Designing a minibinder against a Rap1a immunity protein domain

The target is a Rap1a immunity protein domain-containing protein from a Sphingomonadales bacterium: MPVIRRLGWAAGLVLLAVALPAQAMPVSEFLKRWERLGTLGQMAGLDPDGAALTSELRGIVEGFRIDVDAGAKASKPIACPPPKGEAQLASGPLIAYLGGLSPTEQEAELKPALYAYLIKLYPCPAA

The starting design is a helical minibinder of 72 residues: SELEKRQKEYLKELEIFKKELEILKKEAKEKGDKKIFLKGFRKAKKAFSEQFGETSLFVPNKLGDEVYEEIN

In silico complex, binder last:
């Protein structure tokens, strides 16, 4: 058996190494799934996209609060949101903000867009 | 079928959840305190998710957001 020929299936391993990077959800994909869920009415709560969008938003908001806490400890907070449980991230205004982004901005990642929205919502008082 | 029973149970609990939101809205308006709504909303969501899982909260969340906007 030529040892060199065994390197051919290593190309298949290269495909595995490229497969399934954690892809950040684009704003456009979030909005498309949100709109589709809207067509399902009350049954949207049983749809897998409902789970996916809920999980995506929760993960981003949790990361945002961690980053706010880290910034505050360094006396450089990125935003000043109310304590957890004292504010509501309303979906209507959020969807309106995201939908108002340009097509180019909507092809970008949801996480930075949501951060920009939250920072705008919760500015820190001037020092 | 089991699917039909699950859907029927989900819709029944969703109607109960909607009624709870209306009660919380009235209390928050009467006392001029939106935090009353938020606290009750989180508690009702927790009870709902314990029964149907976190994946079921899309509609409860949307309903709560809409009712919250009505308080002002």

The site has two parts: a mostly helical stretch from target Trp34 to Arg58, met by the binder's first and third helices, and a mostly loop segment from target Gly85 to Ser91, met by its second and third. All structures and binding effects here are predictions from modelled interfaces, not measurements. Each candidate mutates the binder and is compared with the template, the best design so far.

What does p.Tyr10Lys/Glu15Gln/Phe41Ala do? Binder Tyr10 hydrogen-bonds to the target's Gln42 backbone and lies against its Gly45 and Leu46. Binder Glu15 grazes target Gln42, and binder Phe41 meets target Gln88.

Result: The candidate is predicted to bind far more weakly, with no reliable placement. Losing two aromatic contacts is a plausible cause.

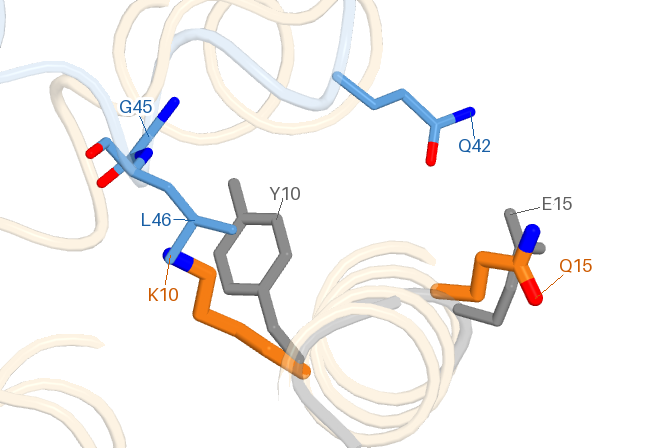
Binder p.Tyr10Lys/Glu15Gln overlaid on the template pose near target Gln42, Gly45 and Leu46, with old side chains gray, new ones orange and target residues blue. Here and below, any dashes link polar atoms that lie close in one sampled model; the text counts only contacts that most of the models share.

How does p.Phe41Met/Thr55Ser/Ser56Ala fare? In helix 2, Phe41 meets target Gln88; in helix 3, Thr55 rests on target Ala51 and Ser56 skims target Gly45.

Result: It is predicted to bind more tightly and becomes the template. All three positions keep their partners, while binder Tyr10 leaves target Gly45, so the contacts do not explain the gain.

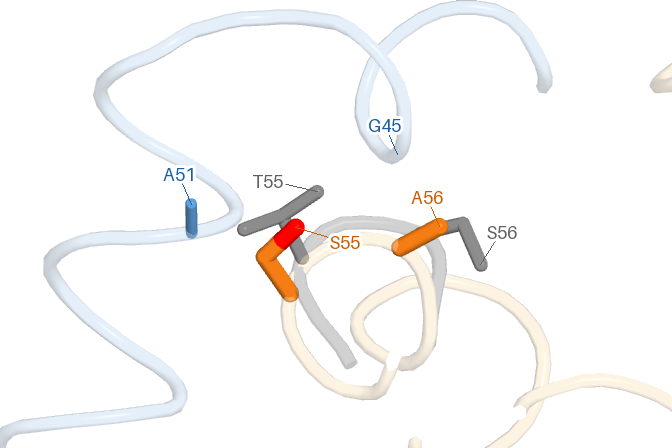
Binder p.Thr55Ser/Ser56Ala beside target Gly45 and Ala51.

What about p.Arg6Tyr/Glu15Arg in helix 1? Binder Arg6 has no lasting partner, and Glu15 only brushes target Gln42.

Result: This pair is predicted to bind more weakly. The tyrosine hardly reaches target Leu46, and the new arginine finds no partner. Binder Arg42 loses a hydrogen bond to target Gln88, which may account for the decline.

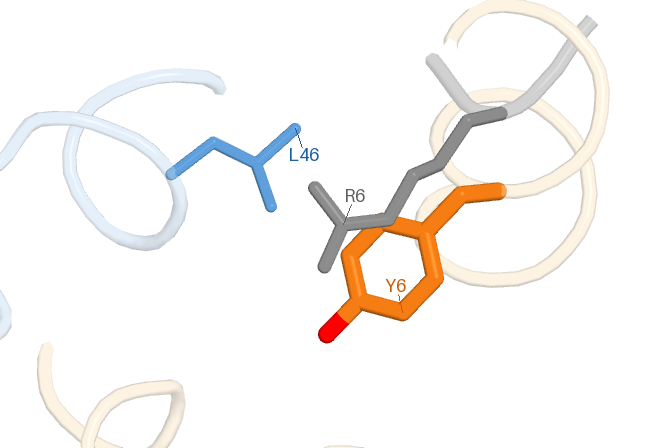
Binder p.Arg6Tyr near target Leu46.

What follows from p.Arg42Phe/Ser55Pro/Glu69Asp? Binder Arg42 hydrogen-bonds to target Gln88 and the backbone of target Gly85 and Ala87. Binder Ser55 and Glu69 touch target Ala51 and Ala90, respectively.

Result: Predicted binding is much weaker, and no convincing complex emerges. Phenylalanine cannot replace arginine's hydrogen bonds, and proline may distort helix 3; either could contribute.

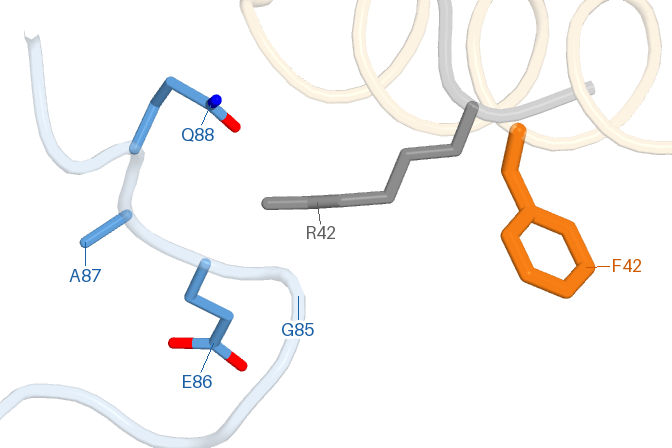
Binder p.Arg42Phe overlaid on the template pose beside target Gly85 through Gln88.

How does p.Ser55Val/Tyr68Asp/Glu69Ile compare? These helix 3 residues lie against target Ala51, Gln88 and Ala90, respectively.

Result: It is predicted to bind much more weakly, and its position is uncertain. Replacing a broad ring with a short, charged group may strip support from the target loop, though the other mutations could matter too.

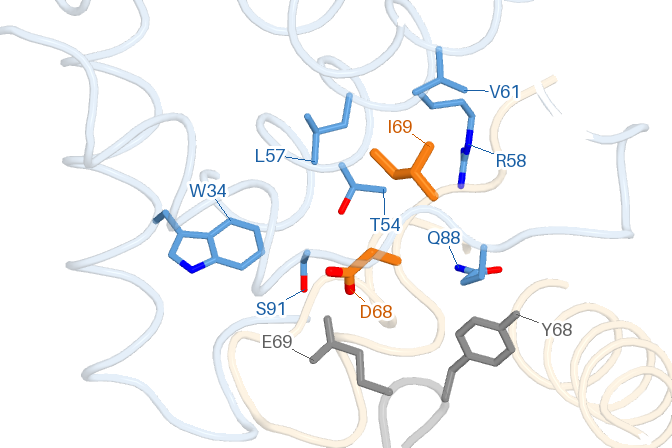
Binder p.Tyr68Asp/Glu69Ile overlaid on the template pose, with target residues including Trp34, Arg58, Gln88 and Ser91.

What does p.Asn61Thr do alone? Asn61, in helix 3, makes only glancing contact with target Thr54.

Result: The candidate is predicted to bind far more weakly and has no dependable pose. So faint a contact does not explain this; threonine's branching near the backbone might disturb the local fold.

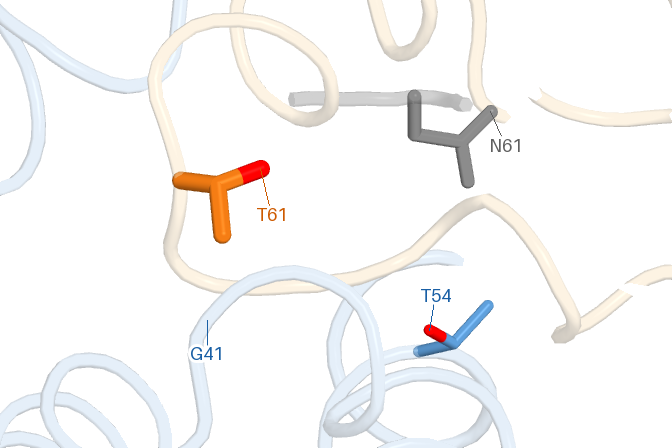
Binder p.Asn61Thr overlaid on the template pose near target Gly41 and Thr54.

And p.Pro60Leu, next door? Binder Pro60 makes no consistent contact with the target.

Result: Predicted to bind more tightly, this becomes the template. The leucine also lacks a partner, but binder Tyr10 regains target Gly45, binder Glu54 meets target Ala51, and binder Ser55 trades that alanine for a hydrogen bond to the target's Asp47 backbone. Binder Arg42 loses its bonds to target Ala87 and Gln88. Removing proline may let helix 3 settle differently.

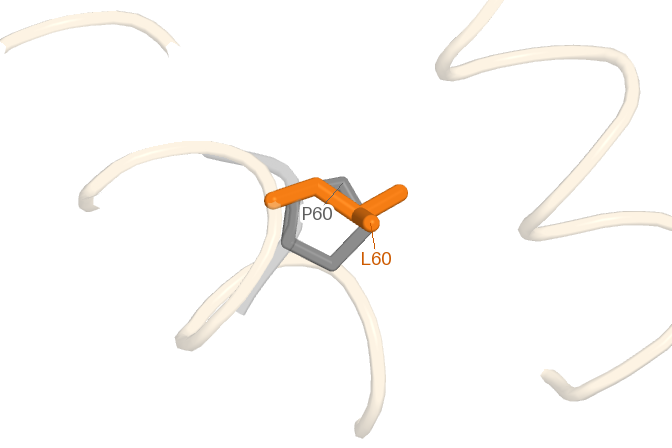
Binder p.Pro60Leu, with no target residue close enough to draw.

What happens with p.Tyr10Phe? Binder Tyr10 hydrogen-bonds to the target's Gln42 backbone and covers its Gly45 and Leu46.

Result: The design is predicted to bind more weakly. The ring keeps its packing and adds target Met43, while binder Leu11 and Ser55 also gain contacts, but the hydrogen bond disappears. Tyrosine's hydroxyl appears to be worth more than the added packing.

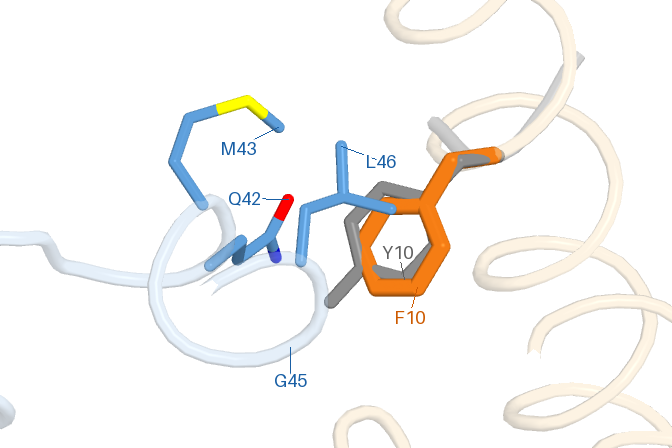
Binder p.Tyr10Phe among target Gln42, Met43, Gly45 and Leu46.

Where does p.Ala56Thr/Leu57Asn/Lys62Met lead? Binder Ala56 shares a backbone hydrogen bond with target Gly45, Leu57 leans on target Thr54, and Lys62 grazes target Ser91.

Result: Predicted binding weakens greatly, although the backbone bond survives and the threonine adds packing. The asparagine only skims target Thr54 and Arg58, as the methionine does target Trp34 and Ser91. Lost leucine packing may be partly responsible.

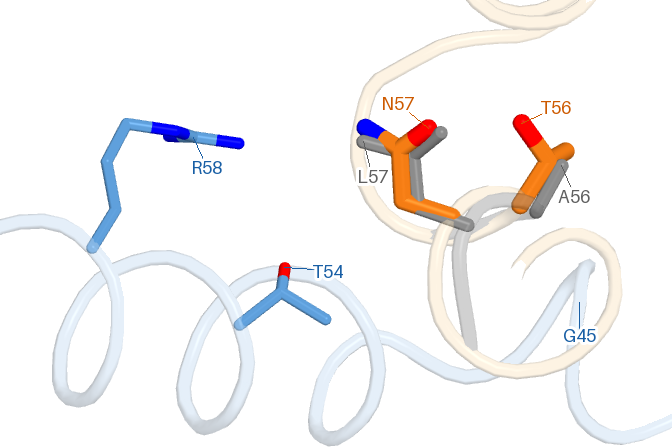
Binder p.Ala56Thr/Leu57Asn near target Gly45, Thr54 and Arg58.

What is the effect of p.Tyr10Leu/Ser55Thr? Both binder residues hydrogen-bond to the target backbone, at Gln42 and Asp47, respectively.

Result: This candidate is predicted to bind far more weakly, without a trustworthy pose. Leucine lacks both ring and hydroxyl, and threonine, though present at the start, may fit the adjusted interface poorly.

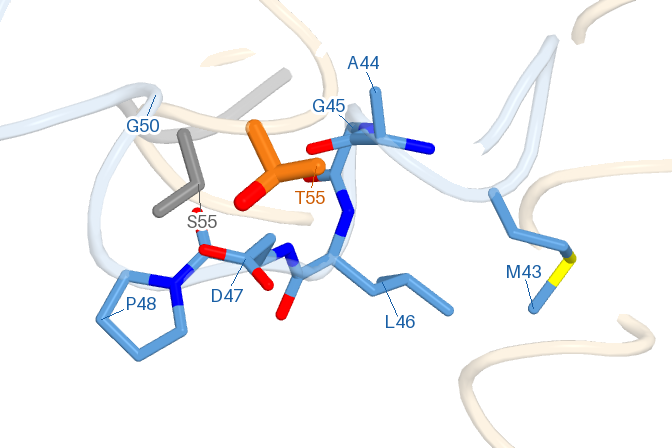
Binder p.Ser55Thr overlaid on the template pose near target Gly45, Leu46 and Asp47.

How about p.Leu14Arg/Lys18Gln/Glu54Phe? Binder Leu14 presses against target Gln42, which binder Lys18 just reaches. Binder Glu54 touches target Ala51 and forms a salt bridge with target Arg58.

Result: Much weaker binding is predicted, with no settled placement. Losing the charge pair or the leucine's packing could explain it.

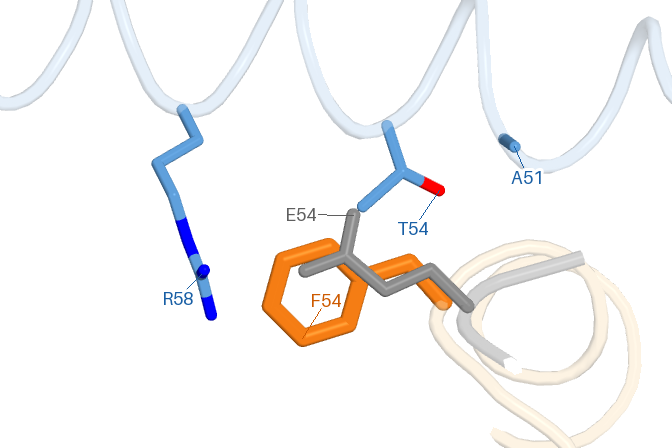
Binder p.Glu54Phe near target Ala51, Thr54 and Arg58.

What does p.Gln7Ile bring? In helix 1, Gln7 lies against target Met43 and Leu46.

Result: It is predicted to bind about as tightly, so the template stays. Isoleucine keeps only target Met43, which binder Leu11 now loses. Added hydrophobicity may merely offset the lost contacts.

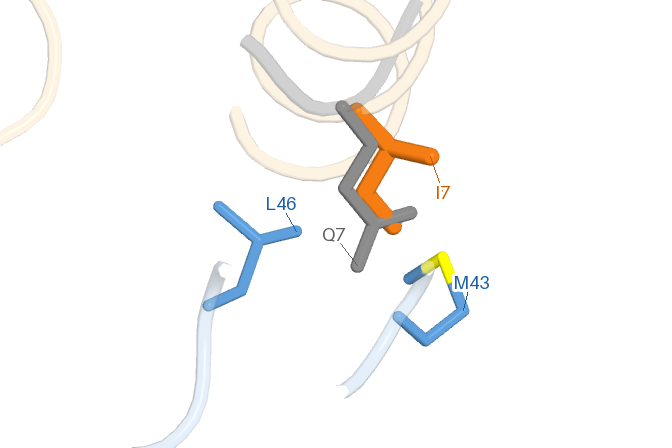
Binder p.Gln7Ile beside target Met43 and Leu46.

What comes of p.Lys18Pro/Leu63Val? Lys18 in helix 1 brushes target Gln42, and Leu63 in helix 3 has no regular target partner.

Result: The candidate is predicted to bind more tightly and takes over as the template. Neither new residue holds a target contact, but binder Leu11 gains target Gln42, and binder Ser55 gains target Gly45 and Leu46. The benefit seems indirect and cannot be assigned to either mutation.

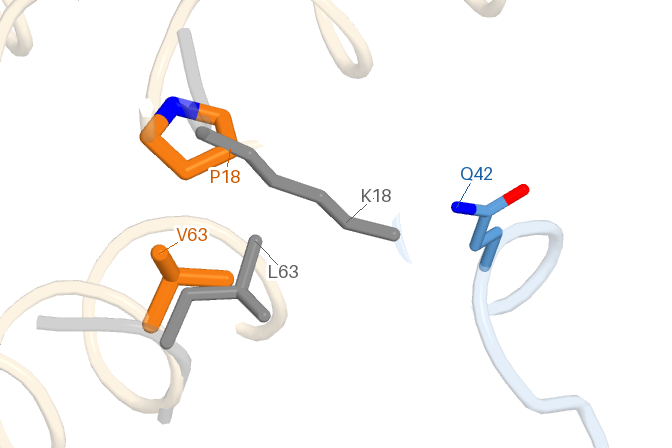
Binder p.Lys18Pro/Leu63Val with target Gln42.

How does p.Phe58Thr turn out? Phe58, in helix 3, nestles against target Trp34, Leu37 and Ala44.

Result: It is predicted to bind far more weakly. Threonine reaches only target Gly50; binder Leu38 also loses target Glu86 and Ala87, and binder Leu57 loses target Thr54. A small polar side chain probably cannot cover this hydrophobic patch.

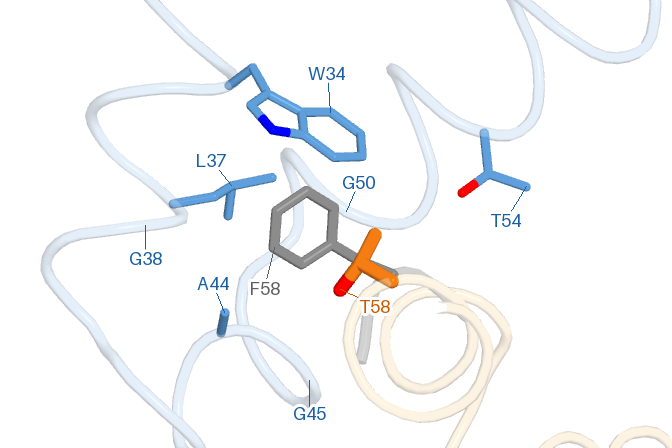
Binder p.Phe58Thr among target Trp34, Leu37, Ala44 and Gly50.

What about p.Lys45Arg/Glu54Gln? Lys45 in helix 2 grazes target Gln88, while binder Glu54 touches target Ala51 and pairs with target Arg58.

Result: Predicted binding is far weaker, and the pose is unresolved. Glutamine keeps glutamate's size but not its charge, which points to the salt bridge, although the arginine's effect is not separated.

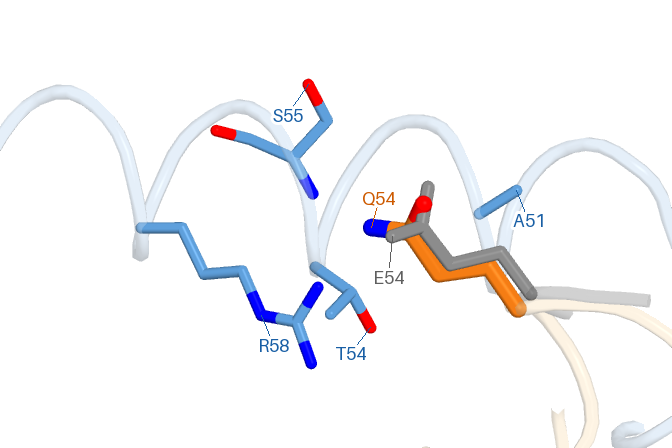
Binder p.Glu54Gln near target Ala51, Thr54 and Arg58.

What does p.Arg6Gln do? Arg6, in helix 1, has no persistent target contact.

Result: Predicted binding is essentially unchanged, and the template is kept. Glutamine finds no partner either, suggesting that this position's charge matters little.

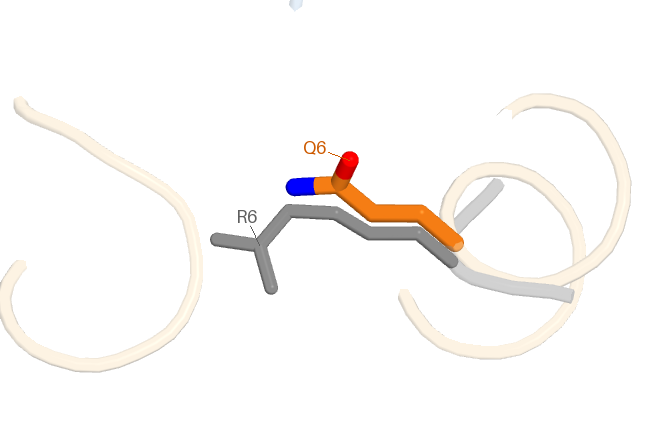
Binder p.Arg6Gln, with no target residue near enough to show.

The best design carries p.Lys18Pro/Phe41Met/Thr55Ser/Ser56Ala/Pro60Leu/Leu63Val and, with a confidently modelled interface, is predicted to bind far more tightly than the start: SELEKRQKEYLKELEIFPKELEILKKEAKEKGDKKIFLKGMRKAKKAFSEQFGESALFVLNKVGDEVYEEIN

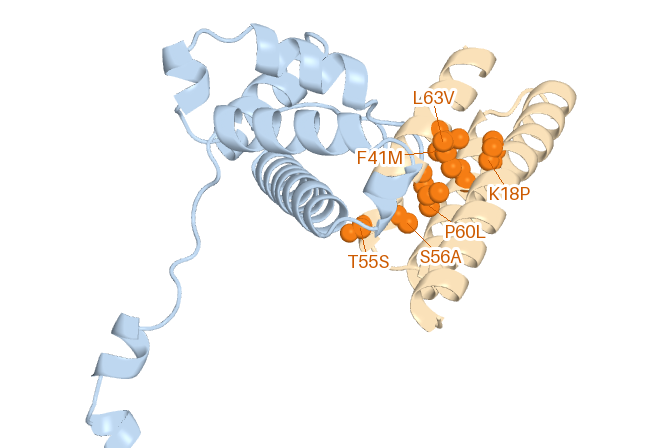
The final complex, with the target pale blue, the binder pale orange and side chains that differ from the start as orange spheres.

For this target, the predictions favor a large hydrophobic ring at binder position 58, against target Trp34, Leu37 and Ala44, and tyrosine at position 10, bonding to the target's Gln42 backbone. Single mutations support both. Combined mutations suggest, less firmly, glutamate at 54 for target Arg58, a small serine at 55 by the target's Asp47 backbone, and leucine at 57 on target Thr54. Binder Arg42 and Tyr68 engage the target loop, helped by the untested Leu38 and Asp65.

The predictions disfavor shrinking those aromatic residues, removing the charge pair or placing threonine at binder position 61. They favor preserving the main contacts while exploring positions off the interface, such as 60, where leucine seems to help the binder sit better.